Researcher: The target is a DUF4326 domain-containing protein from bacteria, and the binder is a nanobody. Both chains are numbered sequentially.
Target sequence: MLGRYTIQRGVPLDALPRDIREGVRQDTRKHTRHCLRPDAALVGPLLATPPESPARDAASRVFARAYRETLRQRFAIDRAPFDALADLARTRSVYLGCNCPTAKNPNVQHCHTALALEFLAEHFPDLRIVHP
Starting nanobody, the first parent sequence: EVQLVESGGGLVQPGGSLRLSCAASGYTFSINRVGWYRQAPGKGREFVAAILNTGSTFYADSVKGRFTISRDNSKNTVYLQMNSLRAEDTAVYYCAASVPTPDPSVYWGQGTQVTVSS

Predicted structure:
């Protein structure tokens, strides 16, 4: 099973929901080496727009297209990290971590983890994926 | 860190067999998956087969029924038995070891050449 969870500063492991606590958590934020991380160059322009505005709606569509293309390119060059994630999700419950929702990015549907789950569903159609 | 060494490649005629080995050393108990990938000239790396620490195995459709992945835990070694080899199986074969936590990582061997030719 593959899903997402919210990373919160200072929250101990024991405070997480049981399913997330007992699963495998992976940090996918922009500063990690994770194959699903967004490029930092894509995130800055998005977060510079006011949340819940027409400018944010437009920037989110631009971000989504660019992020999906980044994943396609990474998968084409080196698919092994994606295969490893898919195989882990076939035997364990895996939760992809991001800070969302936040004041600057309140809509989880615009989060790179939501887009990453769509990408993984497309390329590994046998996976059980819980979309936000 | 994890180090991987592939061996067992060579030149073989169509219909022949080879057995590849992937010997792991270093911090090996964190490995949850070993996969075989292959790369023909001018192409990207293609998935071939994988074995999980659970014993579950997965194969690309192009090799199902011809290739078998297995593991000898006493030797920290994963094997790829390749039977009924074809010209299109010609490639450099790489093993990849995956460590899922705390930071997901994939470690690669140096590769071993497999050539299937008359």
């Amino acid at each position: 099973m593959l899903g997402r969870y919210t990373i919160q500063r200072g929250v101990p492991l024991d405070a997480l929901p049981r399913d997330i606590r007992e699963g495998v958590r992976q940090d996918t934020r922009k500063h990690t080496r994770h194959c699903l991380r967004p490029d930092a160059a894509l995130v800055g322009p998005l977060l510079a727009t006011p949340p819940e505005s027409p400018a944010r709606d437009a920037a989110s569509r631009v971000f989504a297209r660019a992020y999906r293309e980044t994943l396609r390119q990474r998968f084409a060059i080196d698919r092994a990290p994606f295969d490893a994630l898919a195989d882990l999700a076939r035997t364990r419950s895996v939760y992809l971590g991001c800070n969302c929702p936040t004041a600057k990015n309140p809509n989880v549907q615009h989060c790179h983890t939501a887009l990453a789950l769509e990408f993984l569903a497309e390329h590994f159609p046998d996976l059980r994926i819980v979309h936000p | 860190e994890v180090q991987l060494v592939e061996s067992g490649g060579g030149l073989v005629q169509p219909g022949g067999s080879l057995r590849l080995s992937c010997a792991a050393s270093g911090y090996t108990f964190s490995i949850n998956r070993v996969g075989w990938y292959r790369q023909a000239p001018g192409k990207g790396r293609e998935f071939v087969a994988a074995i999980l620490n659970t014993g579950s195995t997965f194969y690309a459709d192009s090799v199902k029924g011809r290739f078998t992945i297995s593991r000898d835990n006493s030797k920290n070694t994963v094997y790829l038995q390749m039977n009924s080899l074809r010209a299109e199986d010609t490639a450099v074969y790489y093993c990849a070891a995956s460590v899922p936590t705390p930071d997901p990582s994939v470690y690669w061997g140096q590769g071993t050449q497999v050539t299937v030719s008359s």
Every structure and every effect discussed here is computed: the effects come from a structure prediction model's view of the interface, and no experiment has confirmed them.

Researcher: Trial 1 is Arg33Trp, in the binder's CDR1. Would this variant hurt the binder's grip on the target?

Modeller: Yes, it is predicted to weaken binding by a large margin, so the parent sequence stays as it is. In the parent, binder Arg33 lies against target Asp83, Ala84 and Asp87 and forms a salt bridge with Asp87. With Trp33, the model no longer places the binder with confidence. A likely reason is that tryptophan is bulky and aromatic but has no positive charge to offer Asp87.

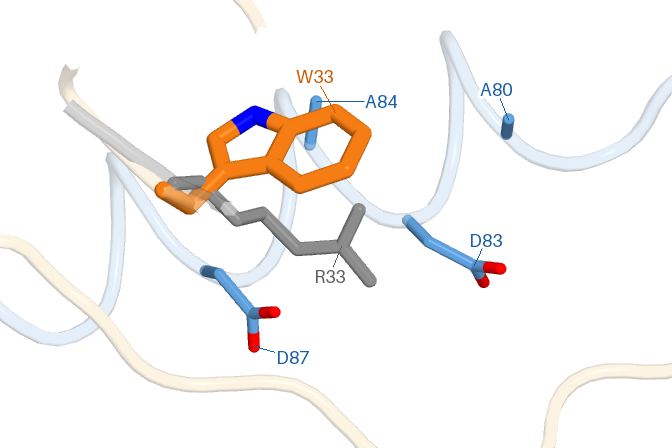
Arg33Trp laid onto the parent's pose, with the old side chain in gray, the new one in orange and target residues Asp83, Ala84 and Asp87 among those in blue. Only one of the repeated predictions is pictured each time, with dashes for its possible hydrogen bonds; the text goes by what most predictions agree on, which may be fewer bonds.

Researcher: Trial 2 is Phe58Arg, in CDR2. What consequence does it have for the binding of the binder to the target?

Modeller: Binding is predicted to become much weaker, and the substitution is dropped. Phe58 rests against target Asp87 and Arg90 in the parent, and the variant has no reliably predicted pose. Arginine could in principle suit Asp87, but it also brings a positive charge towards Arg90 and gives up the aromatic ring, which may be why it fails.

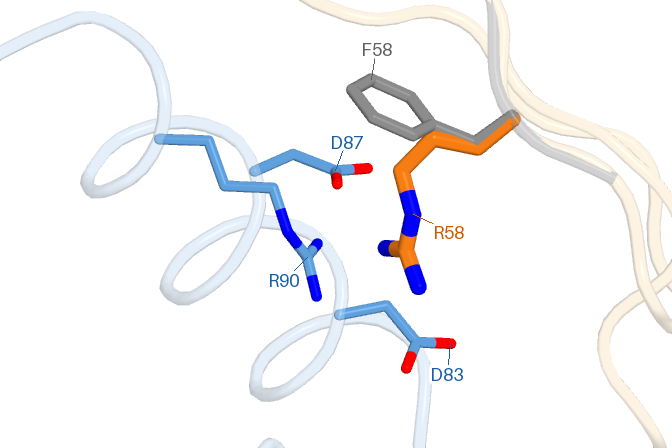
Phe58Arg laid onto the parent's pose, near target residues Asp83, Asp87 and Arg90.

Researcher: Trial 3 is Asp103Glu, in CDR3. Does it leave binding unchanged?

Modeller: Yes, the prediction is essentially unchanged, and Asp103 stays in the parent sequence. Asp103 has no lasting contact with the target. Glu103, one carbon longer and still negative, makes a side-chain hydrogen bond to the backbone of the target's own Arg33. That extra bond seems to add little overall.

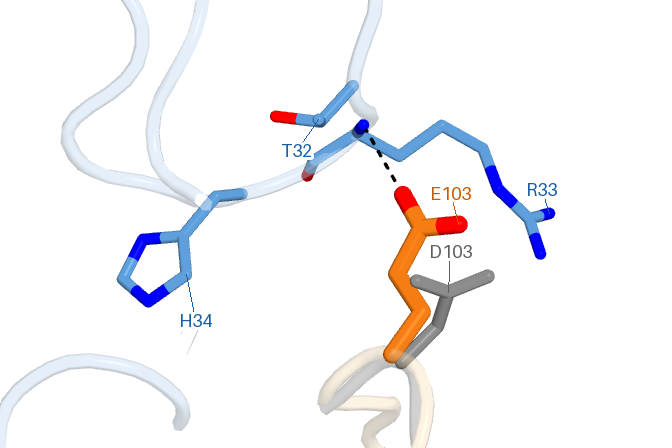
Asp103Glu beside target residues Thr32, Arg33 and His34.

Researcher: Trial 4 pairs Arg33Phe in CDR1 with Leu52Tyr in CDR2. Does the pair improve complementarity at the interface with the target?

Modeller: No, predicted binding worsens greatly, and neither substitution is kept. The parent has Arg33 in its salt bridge with target Asp87, and Leu52 against that same aspartate. The variant's pose is too uncertain to read new contacts from. Loss of the positive charge at position 33 probably contributes, but the pair can't show how much Tyr52 matters.

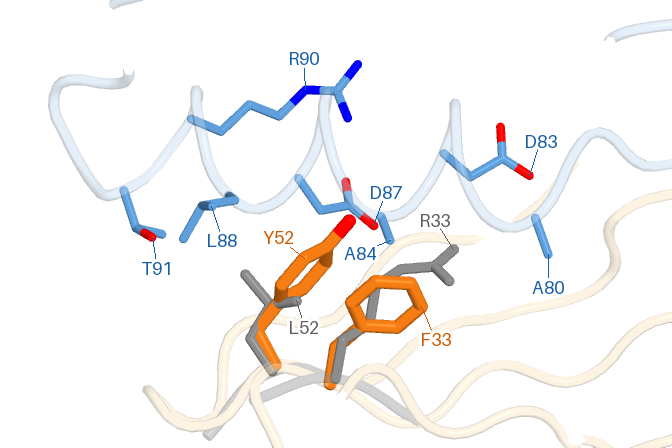
Arg33Phe and Leu52Tyr laid onto the parent's pose, around target residues Asp83, Asp87, Leu88 and Thr91.

Researcher: Trial 5 is Arg33Glu, which reverses the charge in CDR1. Does it favour binding or disfavour it?

Modeller: It strongly disfavours binding, by prediction, so Arg33 remains. The arginine's neighbours on the target include two acids, Asp83 and Asp87. A glutamate there would set negative against negative, a plausible reason that the model finds no dependable placement for the variant.

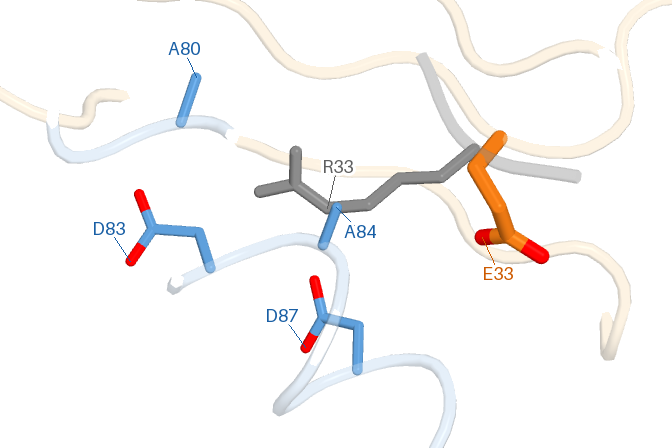
Arg33Glu laid onto the parent's pose, with target residues Asp83, Ala84 and Asp87.

Researcher: Trial 6 combines Arg33Trp with Ser98Ala, at the start of CDR3. Would this variant hurt the binder's grip?

Modeller: Yes, the predicted loss is again large, and the parent sequence stands. Ser98 makes only a marginal contact with target Ala84, whereas Arg33 holds the salt bridge to Asp87. The pose is again unreliable. Trp33 gave a similar result alone, so it may account for this one, and Ser98Ala evidently doesn't rescue it. What the alanine would do by itself remains open.

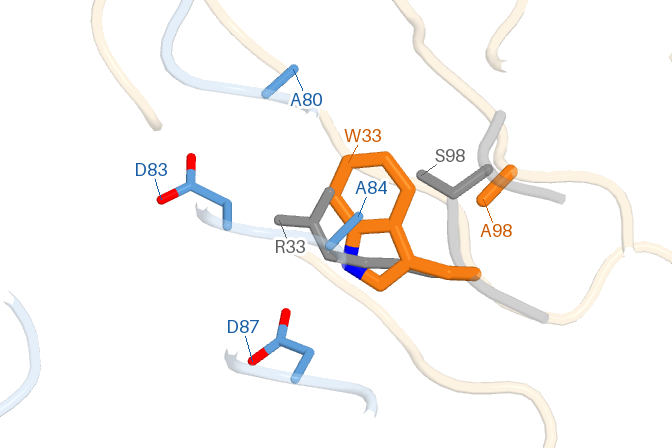
Arg33Trp and Ser98Ala laid onto the parent's pose, near target residues Asp83, Ala84 and Asp87.

Researcher: Trial 7 is Asn32Ile, next to Arg33 in CDR1. What consequence does it have for binding?

Modeller: Binding is predicted to become much weaker, so Asn32 stays. Yet the local contact looks better: Asn32 only grazes target Leu88, while Ile32 sits firmly against it, as one greasy side chain might against another. Elsewhere, binder Phe47 loses target Arg79 and Pro100 loses Leu88, while Asp103 gains the target's Arg33. Those shifts may contribute, but the contacts don't clearly explain so large a drop.

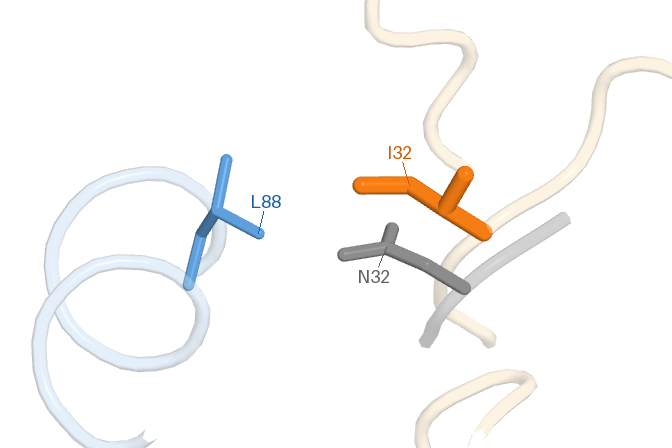
Asn32Ile beside target residue Leu88.

Researcher: Trial 8 is Leu52His, in CDR2. Does it leave binding unchanged?

Modeller: No, predicted binding goes down sharply, and Leu52 is retained. Leu52 lies against target Asp87 in the parent. With His52 the model can't settle on a pose, so no replacement contact can be named. Histidine is more polar than leucine and may fit this packed spot less well.

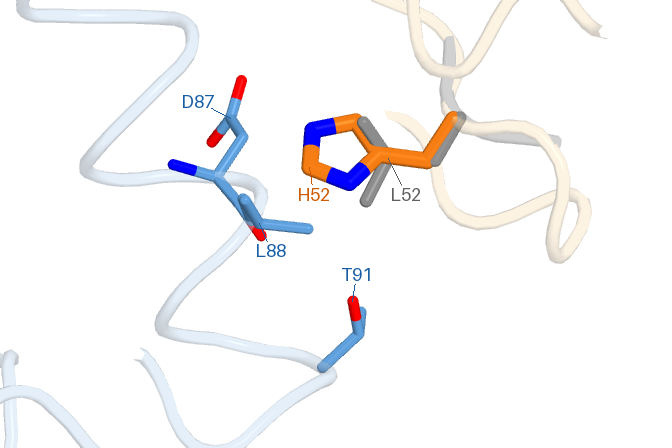
Leu52His laid onto the parent's pose, near target residues Asp87, Leu88 and Thr91.

Researcher: Trial 9 joins Arg33Lys with Leu52Phe. Lysine keeps the positive charge in CDR1. Does the pair improve complementarity?

Modeller: No, it is predicted to worsen binding greatly, and the parent sequence is unchanged. The variant has no trustworthy pose, so whether Lys33 still reaches target Asp87 is unknown. A positive charge at position 33 is evidently not enough in this pairing. The fault could lie with lysine, with the larger Phe52, or with both.

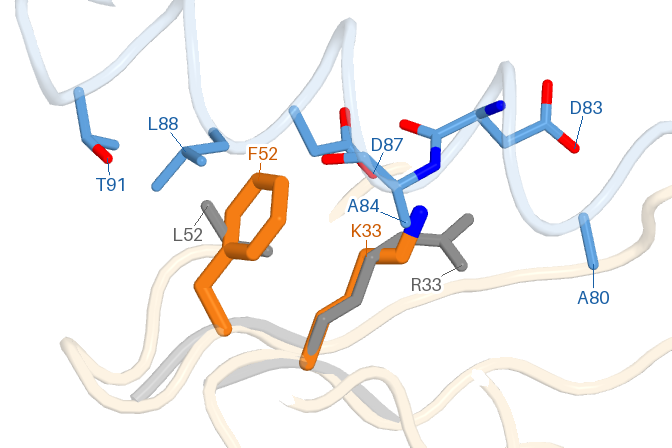
Arg33Lys and Leu52Phe laid onto the parent's pose, around target residues Asp83, Asp87, Leu88 and Thr91.

Researcher: Trial 10 makes Pro100Met and Pro104Gln together in CDR3. Does the pair favour binding or disfavour it?

Modeller: It strongly disfavours binding in the prediction, and both prolines stay. Pro100 begins with a backbone hydrogen bond to target Gln26 and a contact with Leu88; Met100 keeps only a faint touch on Leu88. Pro104 begins against Gln26 and His34. Gln104 stays by His34, hydrogen-bonds to it, and also bonds to the backbone of Pro81. Binder Leu52 gains Thr91, but Phe47 loses Arg79. The new polar bonds evidently don't compensate, though the contacts don't settle why, or which substitution costs more.

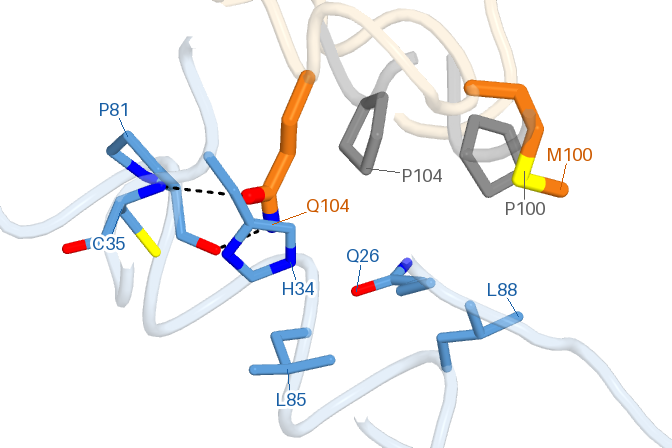
Pro100Met and Pro104Gln near target residues Gln26, His34, Pro81 and Leu88.

Researcher: Trial 11 is Ala50Arg, in CDR2. Would it hurt the binder's grip on the target?

Modeller: Yes, a large weakening is predicted, and Ala50 is kept. The small alanine has just a slight contact with target Asp87. Arginine has the right charge for an aspartate, but the model loses confidence in the pose. Its much greater size may be more than the space beside Ala50 can take.

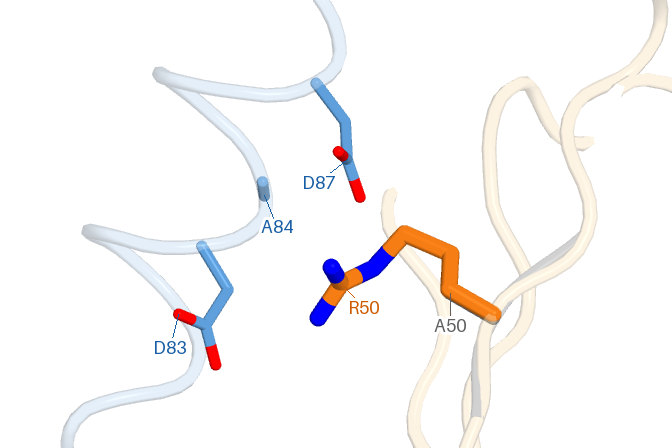
Ala50Arg laid onto the parent's pose, near target residues Asp83, Ala84 and Asp87.

Researcher: Trial 12 is Pro104Glu, in CDR3. What consequence does it have for binding?

Modeller: Binding is predicted to become much weaker, so Pro104 remains for now. The proline nestles against target Gln26 and His34; for Glu104, no pose is firm enough to describe. One plausible cause is that a charged side chain replaces a nonpolar one at a packed position.

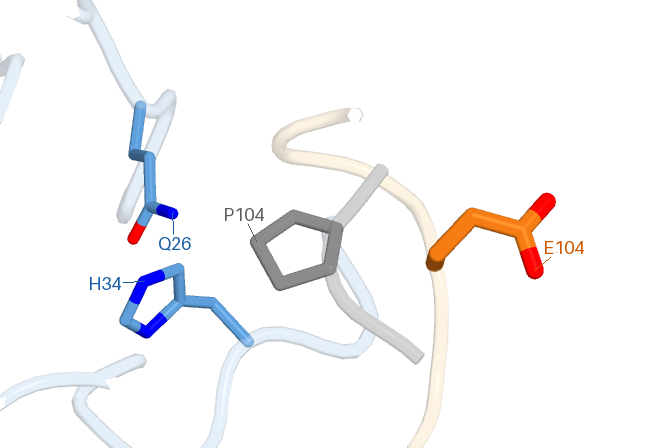
Pro104Glu laid onto the parent's pose, beside target residues Gln26 and His34.

Researcher: Trial 13 is Thr101Asp, also in CDR3. Does it leave binding unchanged?

Modeller: No, predicted binding goes down by a wide margin, and Thr101 stays. Thr101 has a light contact with target Val24, and Asp101 has no stable contact at all. A negative charge is a poor partner for a nonpolar valine, but losing so slight a contact hardly explains the size of the drop.

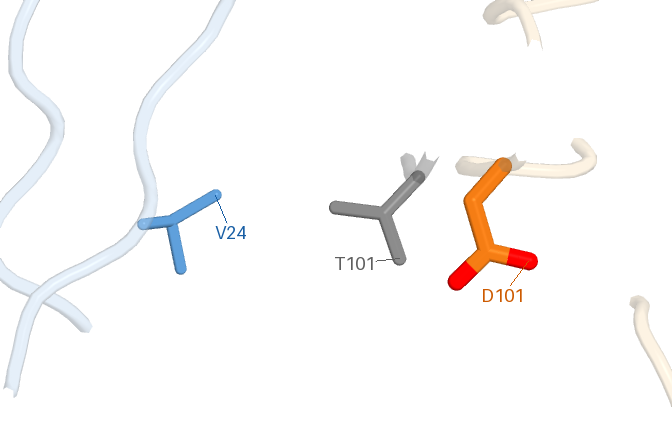
Thr101Asp near target residue Val24.

Researcher: Trial 14 is Pro104Leu. Does it improve complementarity at the interface?

Modeller: Yes, binding is predicted to improve, and Leu104 enters the parent sequence. Pro104 sat against target Gln26 and His34; Leu104 turns to Ala84 and Leu85 instead. The longer nonpolar side chain probably suits those nonpolar neighbours. The rest of the loop changes too. The backbone hydrogen bond to Gln26 passes from Pro100 to Thr101, Pro102 forms a backbone-to-backbone bond with Asp27, and Asp103 now meets His34.

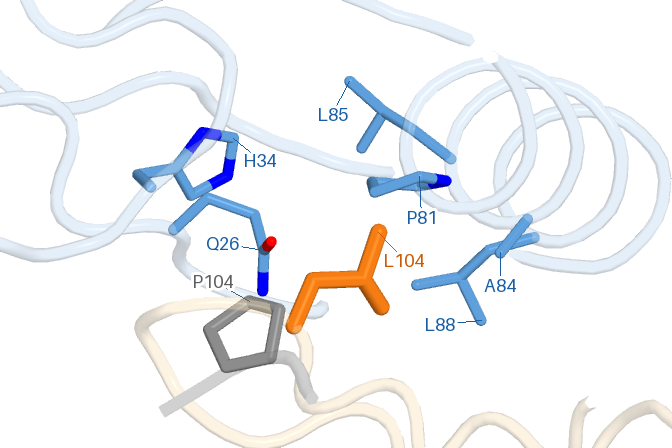
Pro104Leu among target residues Gln26, His34, Ala84 and Leu85.

Researcher: Trial 15 adds Asn32Phe in CDR1 and Asp103Glu in CDR3 to the parent that carries Leu104. Does the pair favour binding or disfavour it?

Modeller: It favours binding, by prediction, and both substitutions are carried forward. Asn32 only brushed target Leu88, whereas Phe32 lies against both Ala84 and Leu88, a natural match for an aromatic ring. Asp103 was against His34; Glu103 moves to Thr32 and the target's Arg33, which carries the opposite charge. Leu104 also gains Gln26. The gain belongs to the pair, since neither substitution was tested alone in this parent. Asp103Glu made no real difference in the starting sequence, but Leu104 was absent then.

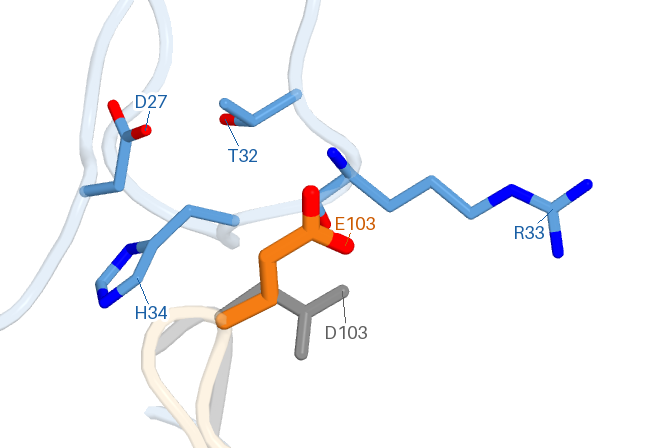
Asp103Glu near target residues Asp27, Thr32, Arg33 and His34.

Researcher: Which sequence is the overall best?

Modeller: The one from trial 15, with Asn32Phe, Asp103Glu and Pro104Leu. It is predicted to be far better than the starting nanobody, and its modelled interface is confident.
Final sequence: EVQLVESGGGLVQPGGSLRLSCAASGYTFSIFRVGWYRQAPGKGREFVAAILNTGSTFYADSVKGRFTISRDNSKNTVYLQMNSLRAEDTAVYYCAASVPTPELSVYWGQGTQVTVSS

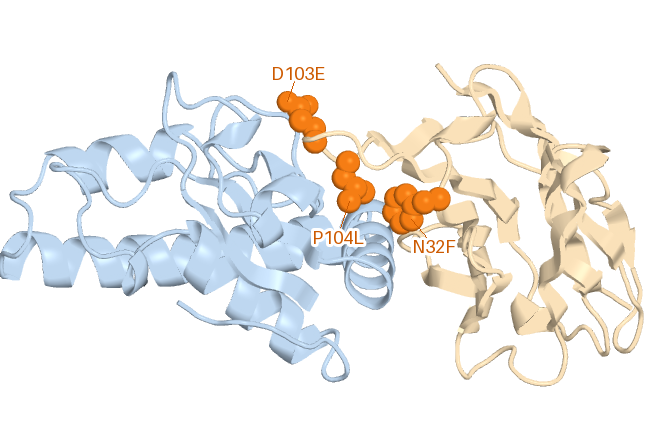
The whole final complex, with the target in pale blue, the binder in pale orange and the side chains that differ from the start as orange spheres.

Researcher: What does this target want from a binder?

Modeller: The predictions favour a positive charge in CDR1 facing the target's acidic Asp83 and Asp87. Binder Arg33 fills that role, and every replacement tried there fails, although lysine was only tested alongside Leu52Phe. Near it, Leu52 and Phe58 supply nonpolar contact around Asp87. Histidine at 52 and arginine at 58 are best avoided; tyrosine and phenylalanine at 52 were only seen with Arg33 changed. Position 50 appears to need a small residue.

The second need is nonpolar surface for Ala84, Leu85 and Leu88. At position 104, leucine does better than proline, glutamate fails, and glutamine fails in company with Met100. At position 32, phenylalanine looks promising, with its credit shared with Glu103, but isoleucine did badly in the starting sequence, so greasiness alone is no guarantee.

The CDR3 backbone also matters, through its hydrogen bonds to Gln26 and Asp27. Aspartate at 101 is to be avoided, while glutamate at 103 is tolerated and may help beside the target's Arg33. Framework residues Tyr37, which hydrogen-bonds to Asp83, Phe47 against Arg79 and Trp108 against Ala80 complete the modelled interface. They were never varied, so keeping them is the cautious choice.